# Tuning a nanobody against a Streptomyces STAS domain

The surface this nanobody covers is a mostly helical patch on a STAS domain-containing protein from Streptomyces, with hydrophobic side chains lying beside polar ones. All structures and outcomes here come from prediction, not from experiment.

Target: MTAMLRVTERAGDRVVVELPEDVDLDSTPGLRAVGDRLIDEGCRHLTLDCSRTVYLDSTGISAIVTWYQRLDAVSGSLTLSGVNEHLYSLLTRLGLHTAITITPGTAADDKQGS

Starting nanobody: QVQLVESGGGLVQAGGSLRLSCAASGATISRLNMTWFRQAPGKEREFVAAVRATDGKTTYLPSVKGRFTISRDNAKNTVYLQMSSLKPEDTAVYYCGGIRPGKLAYEGLIQYWGQGTQVTVSS

Predicted structure:
Amino acid sequence: MTAMLRVTERAGDRVVVELPEDVDLDSTPGLRAVGDRLIDEGCRHLTLDCSRTVYLDSTGISAIVTWYQRLDAVSGSLTLSGVNEHLYSLLTRLGLHTAITITPGTAADDKQGS
Amino acid sequence: QVQLVESGGGLVQAGGSLRLSCAASGATISRLNMTWFRQAPGKEREFVAAVRATDGKTTYLPSVKGRFTISRDNAKNTVYLQMSSLKPEDTAVYYCGGIRPGKLAYEGLIQYWGQGTQVTVSS
């Protein structure tokens, strides 16, 4: 089964989609097709709900960067929500948070008293 | 031809401070997103800090936020990384990078790299 982006919310030019558990070489072509179509159809503010996402490789990161660039070109935005701690560490080590809003998914543990 | 030359690296004790410099030629740094990346032996290069050309927004790797400060001096065409409260895990070669405005500071998009400066933090 090819993984698909699932549109979970749509209001005007704002769209929320749910990413699958694995975003990799096998799943990304289908995800690109849906994301690109949403932007073509007028999406300006895209949120990728990563709450179910466990694995994200360079292929998936490349798709995310491409969507960011398309959205940025029309003064839109890209947000990743629901990002687990492992993925947050990976994405920030790559610098994606410099222009993409990345929010942790779980009610963050407040173990450090911050 | 754009050149980025890092300097200011060295050996420092844990808890100490160091300021890295990145002097640019062939491009005006105020027109580039300027970044610092680092690479420890046996590890992949990782993002440390960036300053965005369009609005001057600074962004940091979470593990260095509050300890490191990126800044720039446009008159000297130079970007700095002020590092304080240094830890042994900050030991790495530090690279200055640059990309045209309007792009993220994602490693895969960096267009210009310096040759690096070594920082070694002893315990």
């Amino acid at each position: 089964m090819t993984a698909m982006l699932r549109v979970t919310e749509r209001a005007g030019d704002r769209v929320v989609v749910e990413l699958p558990e694995d975003v990799d070489l096998d799943s990304t072509p289908g995800l690109r097709a849906v994301g690109d179509r949403l932007i073509d159809e007028g999406c300006r503010h895209l949120t990728l709900d990563c709450s179910r996402t466990v694995y994200l490789d360079s292929t998936g990161i490349s798709a995310i960067v491409t969507w960011y660039q398309r959205l940025d070109a029309v003064s839109g935005s890209l947000t990743l929500s629901g990002v687990n701690e492992h993925l947050y560490s990976l994405l920030t080590r790559l610098g994606l948070h410099t222009a993409i809003t990345i929010t942790p998914g779980t009610a963050a543990d407040d173990k450090q008293g911050s | 031809q754009v050149q980025l030359v890092e300097s200011g690296g060295g050996l420092v004790q844990a808890g100490g401070s160091l300021r890295l410099s990145c002097a640019a030629s062939g491009a005006t740094i105020s027109r580039l997103n300027m970044t610092w990346f680092r690479q420890a032996p046996g590890k992949e290069r990782e993002f440390v800090a960036a300053v965005r050309a369009t609005d001057g927004k600074t962004t940091y790797l979470p593990s260095v936020k509050g300890r490191f400060t990126i800044s720039r001096d446009n008159a000297k065409n130079t970007v700095y990384l002020q590092m304080s409260s240094l830890k042994p895990e900050d030991t790495a070669v530090y690279y200055c990078g640059g990309i045209r405005p309007g792009k993220l500071a994602y490693e895969g998009l960096i267009q210009y790299w310096g040759q690096g400066t070594q920082v070694t933090v002893s315990s």

Numbering runs sequentially along each chain, not by an antibody scheme. The binder's framework and CDR2 lie along the target's Tyr88 and Thr92 to Thr98, while CDR3 reaches toward its Ile61, Val65, Tyr68 and Leu94 to Ile100. Every change is in the binder, and each mutant is built on and compared with the best design so far.

## Thr59Gly + Ala105Val + Leu109Ile

Thr59 in CDR2 rests on the target's His97 and Thr98. In CDR3, Ala105 contacts Thr98 and hydrogen-bonds to it through its backbone, while Leu109 grazes Val65 and Gln69. Predicted binding is much weaker, with no reliable pose. Removing one side chain beside Thr98 and enlarging another may spoil the fit.

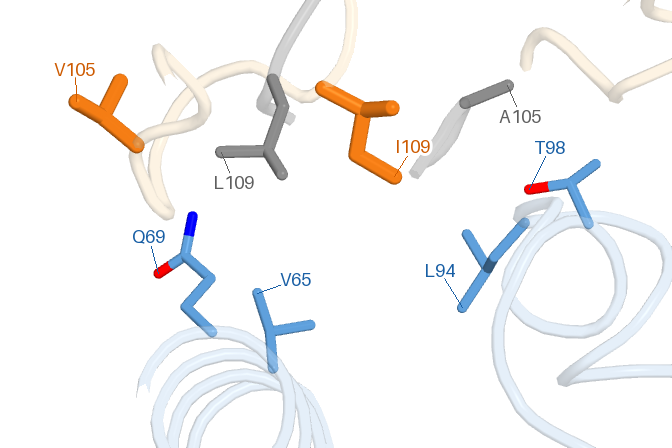
Ala105Val and Leu109Ile, laid onto the earlier pose, with old side chains gray, new ones orange and the target's Val65, Gln69, Leu94 and Thr98 blue. The close-ups each come from a single predicted structure, whose polar contacts are dashed; only those that persist from model to model count as bonds in the text.

## Ile99Val + Arg100Gly

Neither of these CDR3 residues touches the target consistently. The mutant ranks better and becomes the best design so far. The replacements make no steady contact either, but the binder's Leu109 now settles against the target's Val65. The effect is presumably indirect, perhaps through the shape of the loop.

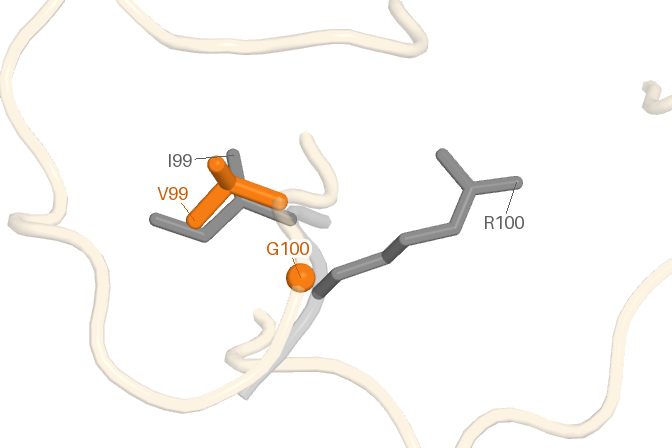
Ile99Val and Arg100Gly, with no target residue near enough to draw.

## Gly102Asp + Leu104Phe + Tyr106Phe

In the updated CDR3, the Gly102 backbone hydrogen-bonds to the target's Tyr68. Leu104 sits among Tyr68, Leu96, Ala99 and Ile100, and Tyr106 covers Ile61, Val65, Leu94 and Leu96. The mutant comes out behind in the prediction. Phe106 keeps the tyrosine's partners, but Asp102 loses the bond, Phe104 trades Ile100 for Val65, and the binder's Ala105 leaves Thr98. The larger ring at 104 may displace the loop.

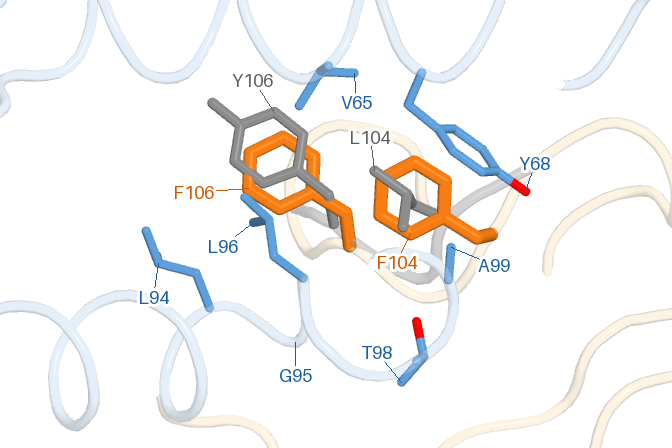
Leu104Phe and Tyr106Phe near the target's Val65, Tyr68, Leu94 and Leu96.

## Ile29Val + Gly102Asn + Lys103Val

Ile29 in CDR1 and Lys103 in CDR3 have no steady partners, whereas Gly102 bonds to the target's Tyr68. This design is inferior by the score. Asn102 only brushes the target's Asp72, and the binder loses Leu104's contact with Ile100 and Ala105's bond to Thr98, suggesting a shifted loop.

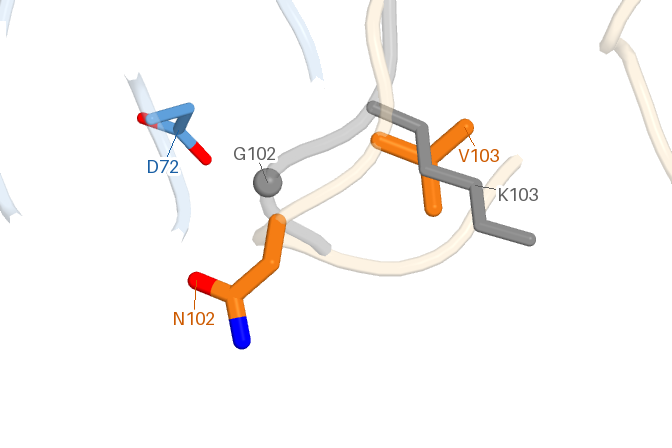
Gly102Asn and Lys103Val beside the target's Asp72.

## Thr59Leu + Leu104Ala

Thr59 lies on the target's His97 and Thr98, and Leu104 fills the space between its Tyr68, Leu96, Ala99 and Ile100. The mutant ranks far worse. Leu59 keeps the same partners, but Ala104 hardly reaches the surface, so lost hydrophobic packing is the likelier cause.

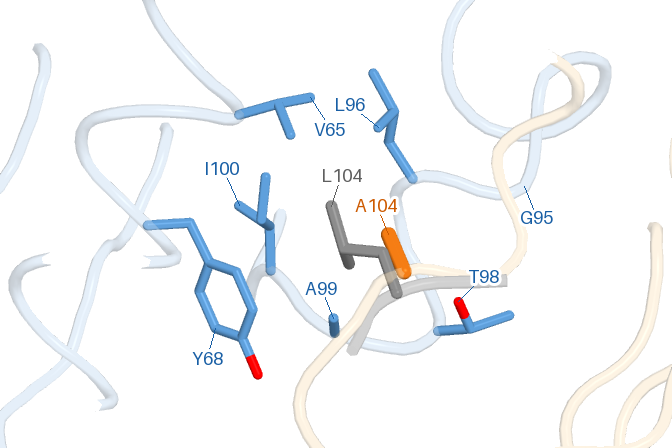
Leu104Ala facing the target's Tyr68, Leu96, Ala99 and Ile100.

## Arg52Leu + Thr59Arg + Leu104Ala

Here Leu104, from its hydrophobic site, changes along with two CDR2 residues: Arg52, which now just grazes the target's Thr98, and Thr59, on His97 and Thr98. Predicted binding is weaker. Leu52 adds little, Arg59 loses His97, and Ala104 again makes only glancing contact, consistent with a methyl group being too small here.

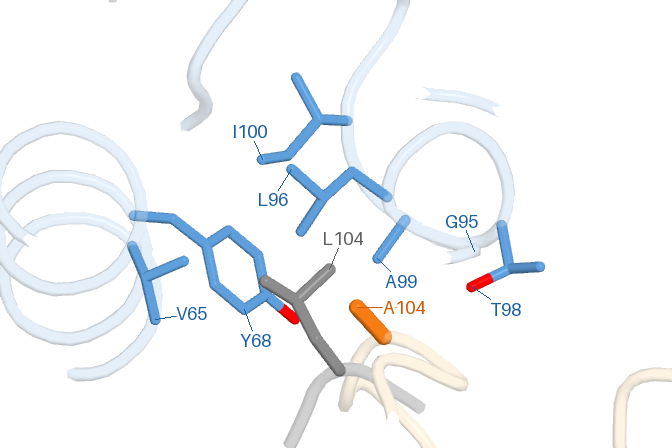
Leu104Ala with the target's Val65, Tyr68, Thr98 and Ala99.

## Gly102Met + Tyr106Lys + Glu107Leu

Gly102 bonds to the target's Tyr68, Tyr106 covers the patch from Ile61 and Val65 to Leu94 and Leu96, and Glu107 lightly touches Leu94. The mutant falls far behind in the prediction and has no dependable pose. A lysine charge against that greasy patch is a plausible culprit, though the changes are not separated.

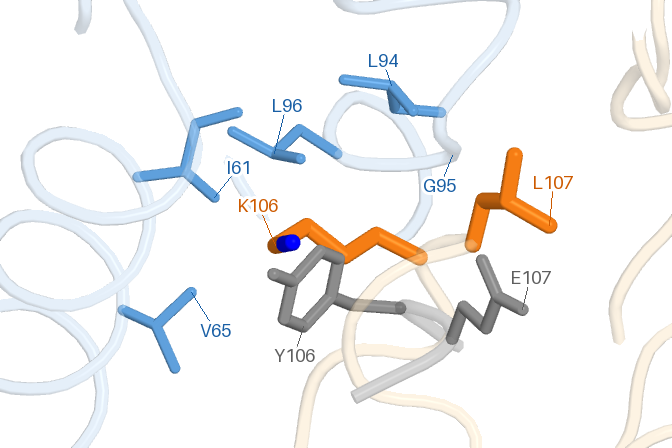
Tyr106Lys and Glu107Leu near the target's Ile61, Val65, Leu94 and Leu96.

## Thr59Ser + Tyr106Lys

Thr59, against the target's His97 and Thr98, gives up a methyl group, and Tyr106 is again replaced on its hydrophobic patch. Predicted binding is much weaker, and the complex is uncertain. Since the change at 59 is mild, suspicion falls on Lys106, whose charge would be costly to bury.

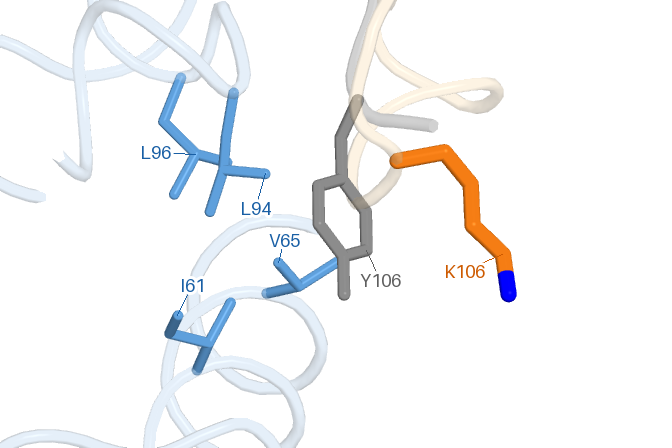
Tyr106Lys with the target's Ile61, Val65, Leu94 and Leu96.

## Leu104Ile + Tyr106Met

Both residues make hydrophobic contacts, Leu104 around the target's Tyr68 and Ala99, and Tyr106 around its Val65 and Leu94. The mutant is superior by the score, and both changes are carried forward. Ile104 keeps the leucine's partners and adds Val65, while Met106 contacts only Leu96 and the binder's Leu109 lifts away. Both replacements suit a nonpolar surface, but the contacts do not clearly explain the gain.

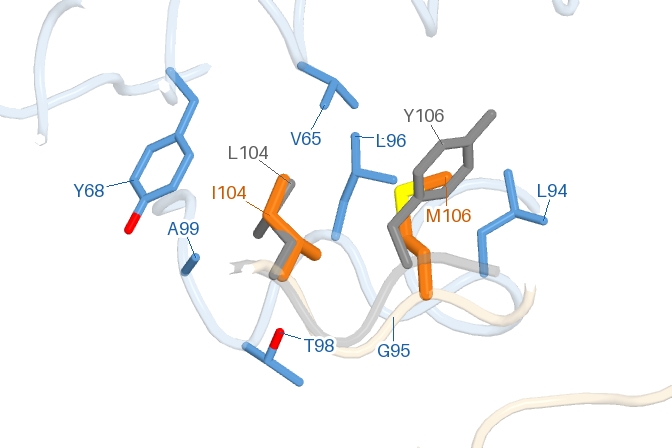
Leu104Ile and Tyr106Met among the target's Val65, Tyr68, Leu96 and Ala99.

## Lys103Gly + Ile104Leu + Met106Tyr

Lys103 has no steady partner, Ile104 spans the target's Val65, Tyr68, Leu96, Ala99 and Ile100, and Met106 touches Leu96. The mutant ranks about the same and is not adopted. Tyr106 recovers its broad patch, while Leu104 misses Ile100. Either hydrophobic pair seems workable, although Gly103 could be masking a difference.

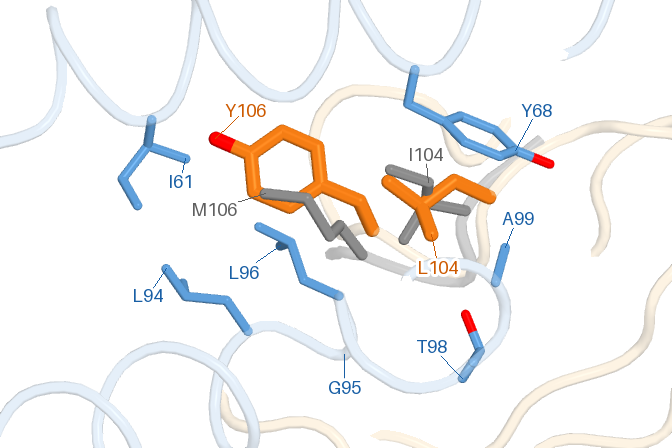
Ile104Leu and Met106Tyr near the target's Ile61, Tyr68, Leu94 and Leu96.

## Gly102Leu + Ala105Tyr

These small residues make backbone hydrogen bonds, Gly102 to the target's Tyr68 and Ala105 to its Thr98. The mutant is far inferior by the score, with no trustworthy pose. Where the backbone approaches the target so closely, there may be little room for bulky side chains.

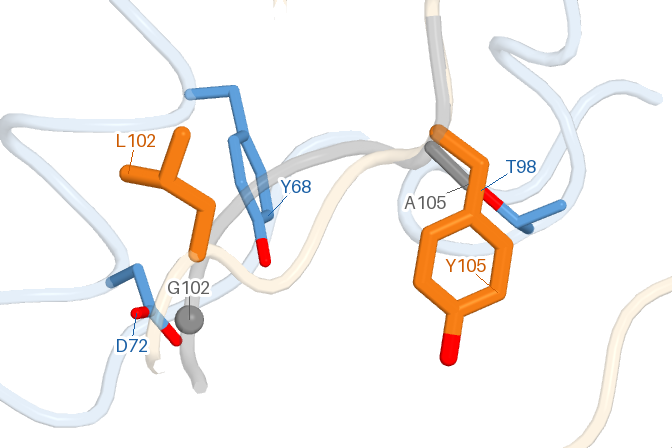
Ala105Tyr and Gly102Leu beside the target's Tyr68, Asp72 and Thr98.

## Thr59Tyr + Ile104Lys

Thr59 contacts the target's His97 and Thr98, and Ile104 occupies the hydrophobic site by Tyr68. Predicted binding is much weaker. Tyr59 retains its partners, but Lys104 keeps only Tyr68 and Ala99, and the binder's Ala105 leaves Thr98. Met106 moves toward Tyr68 and Ala99, suggesting that the loop rearranges around the charge.

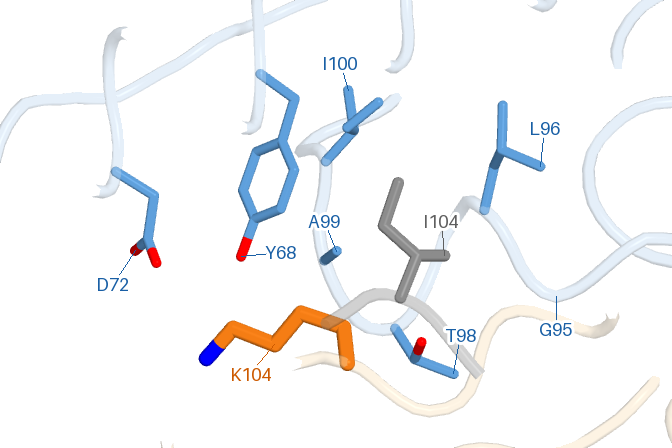
Ile104Lys with the target's Tyr68, Asp72, Leu96 and Ala99.

## Gly102Asn + Ile104Pro

Gly102 bonds to the target's Tyr68, and Ile104 nestles between that ring, Val65 and Leu96. The prediction is essentially level, so the best design so far stands. Asn102 makes a backbone bond to Gln69 instead, Pro104 contacts Val65 and Ala99, and Met106 gains Leu94 and Gly95. A compact nonpolar ring appears acceptable at 104, and glycine is not indispensable at 102.

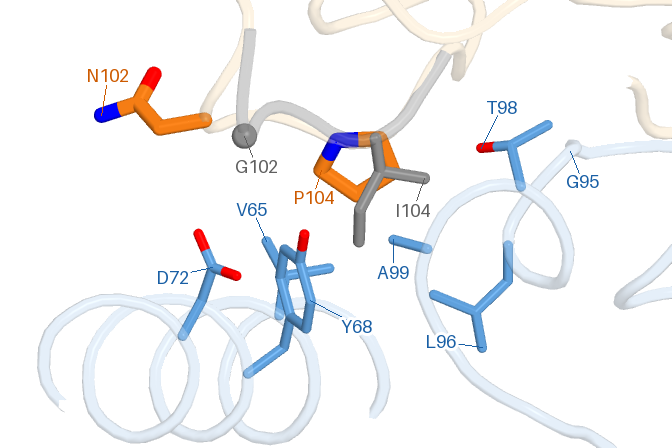
Ile104Pro and Gly102Asn near the target's Val65, Tyr68, Asp72 and Ala99.

## Gly102Asp + Ile104Asp

The same two residues, Gly102 bonded to the target's Tyr68 and Ile104 packed beside it, both become acidic. The mutant ranks far worse and cannot be placed with confidence. Burying Asp104 is probably costly, and the target's nearby Asp72 may add repulsion.

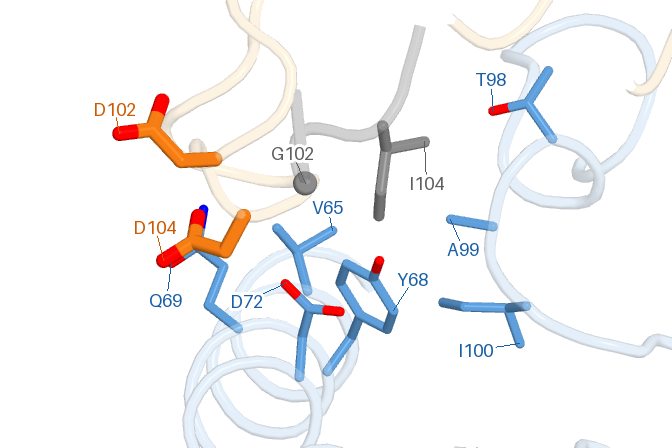
Ile104Asp and Gly102Asp, laid onto the earlier pose, near the target's Val65, Tyr68 and Asp72.

## Arg52Asp + Gly102Pro + Met106Lys

Arg52 skims the target's Thr98, Gly102 bonds to Tyr68, and Met106 rests on Leu96. This mutant comes out far behind in the prediction, without a reliable pose. Lys106 again puts charge at a nonpolar site, and proline restricts the backbone at 102, so either could be responsible, as could Asp52.

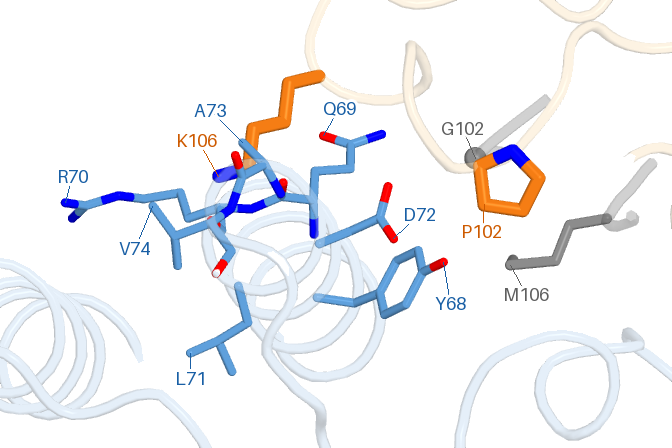
Met106Lys and Gly102Pro, laid onto the earlier pose, with the target's Tyr68, Gln69 and Asp72.

## Thr59Tyr + Ile104Phe + Ala105Trp

Thr59 and Ala105 both touch the target's Thr98, and Ile104 sits next door against Ala99. Predicted binding is far weaker, and no convincing pose emerges. The aromatic rings probably overcrowd this closely fitted stretch.

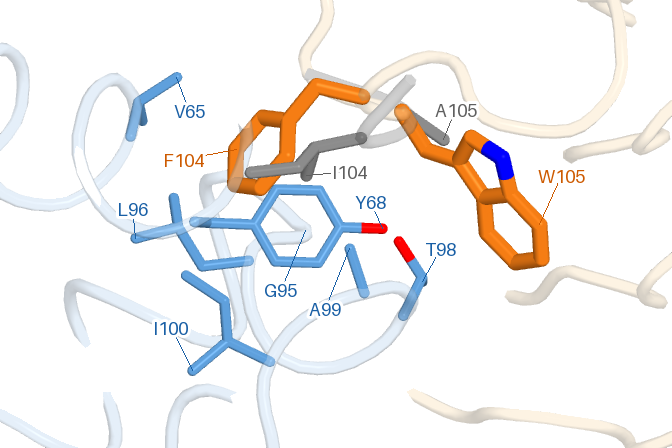
Ile104Phe and Ala105Trp around the target's Tyr68, Thr98 and Ala99.

## Ala50Ser + Ile104Thr

Ala50 in CDR2 grazes the target's Thr98, while Ile104 fills its hydrophobic site. The mutant ranks much worse. Ser50 remains peripheral. Thr104 hydrogen-bonds to Thr98 and the Gly95 backbone, but packs only against Val65. The new bonds apparently do not repay the lost nonpolar contact.

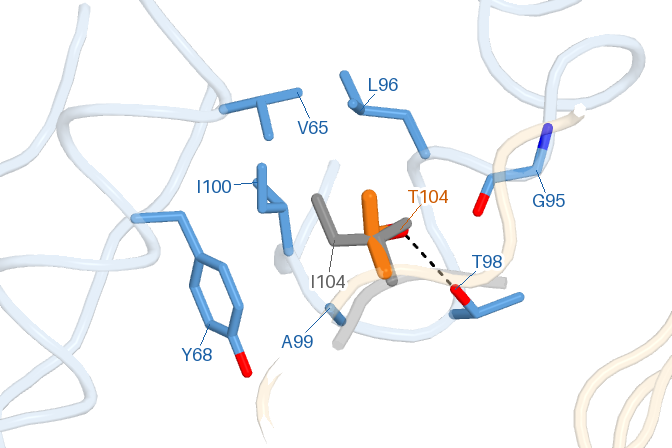
Ile104Thr with the target's Val65, Tyr68, Gly95 and Thr98.

## Arg52Tyr + Ile104Val + Glu107Leu

Arg52 and Glu107 make only light contact, with the target's Thr98 and Leu94 respectively, while Ile104 packs broadly around Tyr68. Predicted binding is stronger, and all three changes are kept. Tyr52 lies against Thr98 and hydrogen-bonds to it. Leu107 packs against Leu94 and pairs with its backbone, and Val104 holds Tyr68 and Ala99. The binder's Lys57 gains a bond to the Thr98 backbone, while Gly102 and Ala105 lose theirs to the target. Firmer contacts at 52 and 107 may outweigh those losses, though no change is isolated.

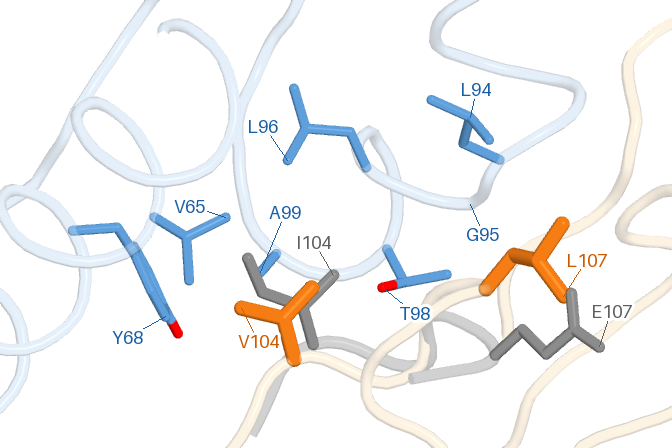
Ile104Val and Glu107Leu near the target's Tyr68, Leu94 and Ala99.

## The resulting design

The best design overall carries Arg52Tyr + Ile99Val + Arg100Gly + Leu104Val + Tyr106Met + Glu107Leu. It ranks far better than the start, and its interface is predicted with confidence.

Final nanobody: QVQLVESGGGLVQAGGSLRLSCAASGATISRLNMTWFRQAPGKEREFVAAVYATDGKTTYLPSVKGRFTISRDNAKNTVYLQMSSLKPEDTAVYYCGGVGPGKVAMLGLIQYWGQGTQVTVSS

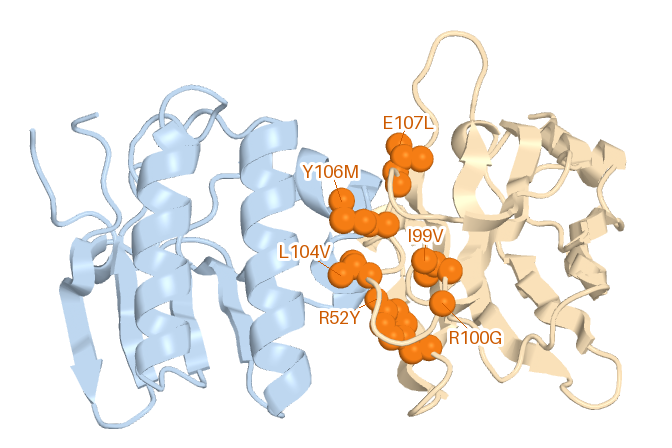
The final complex, with the target pale blue, the binder pale orange and the changed side chains as orange spheres.

## What this target wants

The predictions favor a binder that grips the target's Thr92 to Ala99 stretch with both framework and loops. The binder's Phe47 pairs backbones with Arg93, its Tyr60 backbone bonds to His97, and its Glu46, Leu61 and Pro62 cover Arg93, Thr92 and Tyr88. These framework positions are never varied, so their preferences are untested.

In CDR3, the predictions favor a compact nonpolar side chain at binder position 104, facing the target's Tyr68 and Ala99: valine, isoleucine, leucine or perhaps proline. Position 106 suits methionine or tyrosine against Leu94 and Leu96, and leucine at 107 can cover Leu94. In CDR2, tyrosine at 52 offers Thr98 both packing and a hydrogen bond, with threonine retained at 59.

Designs fare poorly with lysine at 106, with charged, polar, tiny or aromatic residues at 104, or with anything tried in place of Ala105. Glycine remains the safest choice at 102. Because every mutant combines changes, these preferences are inferred from recurring patterns.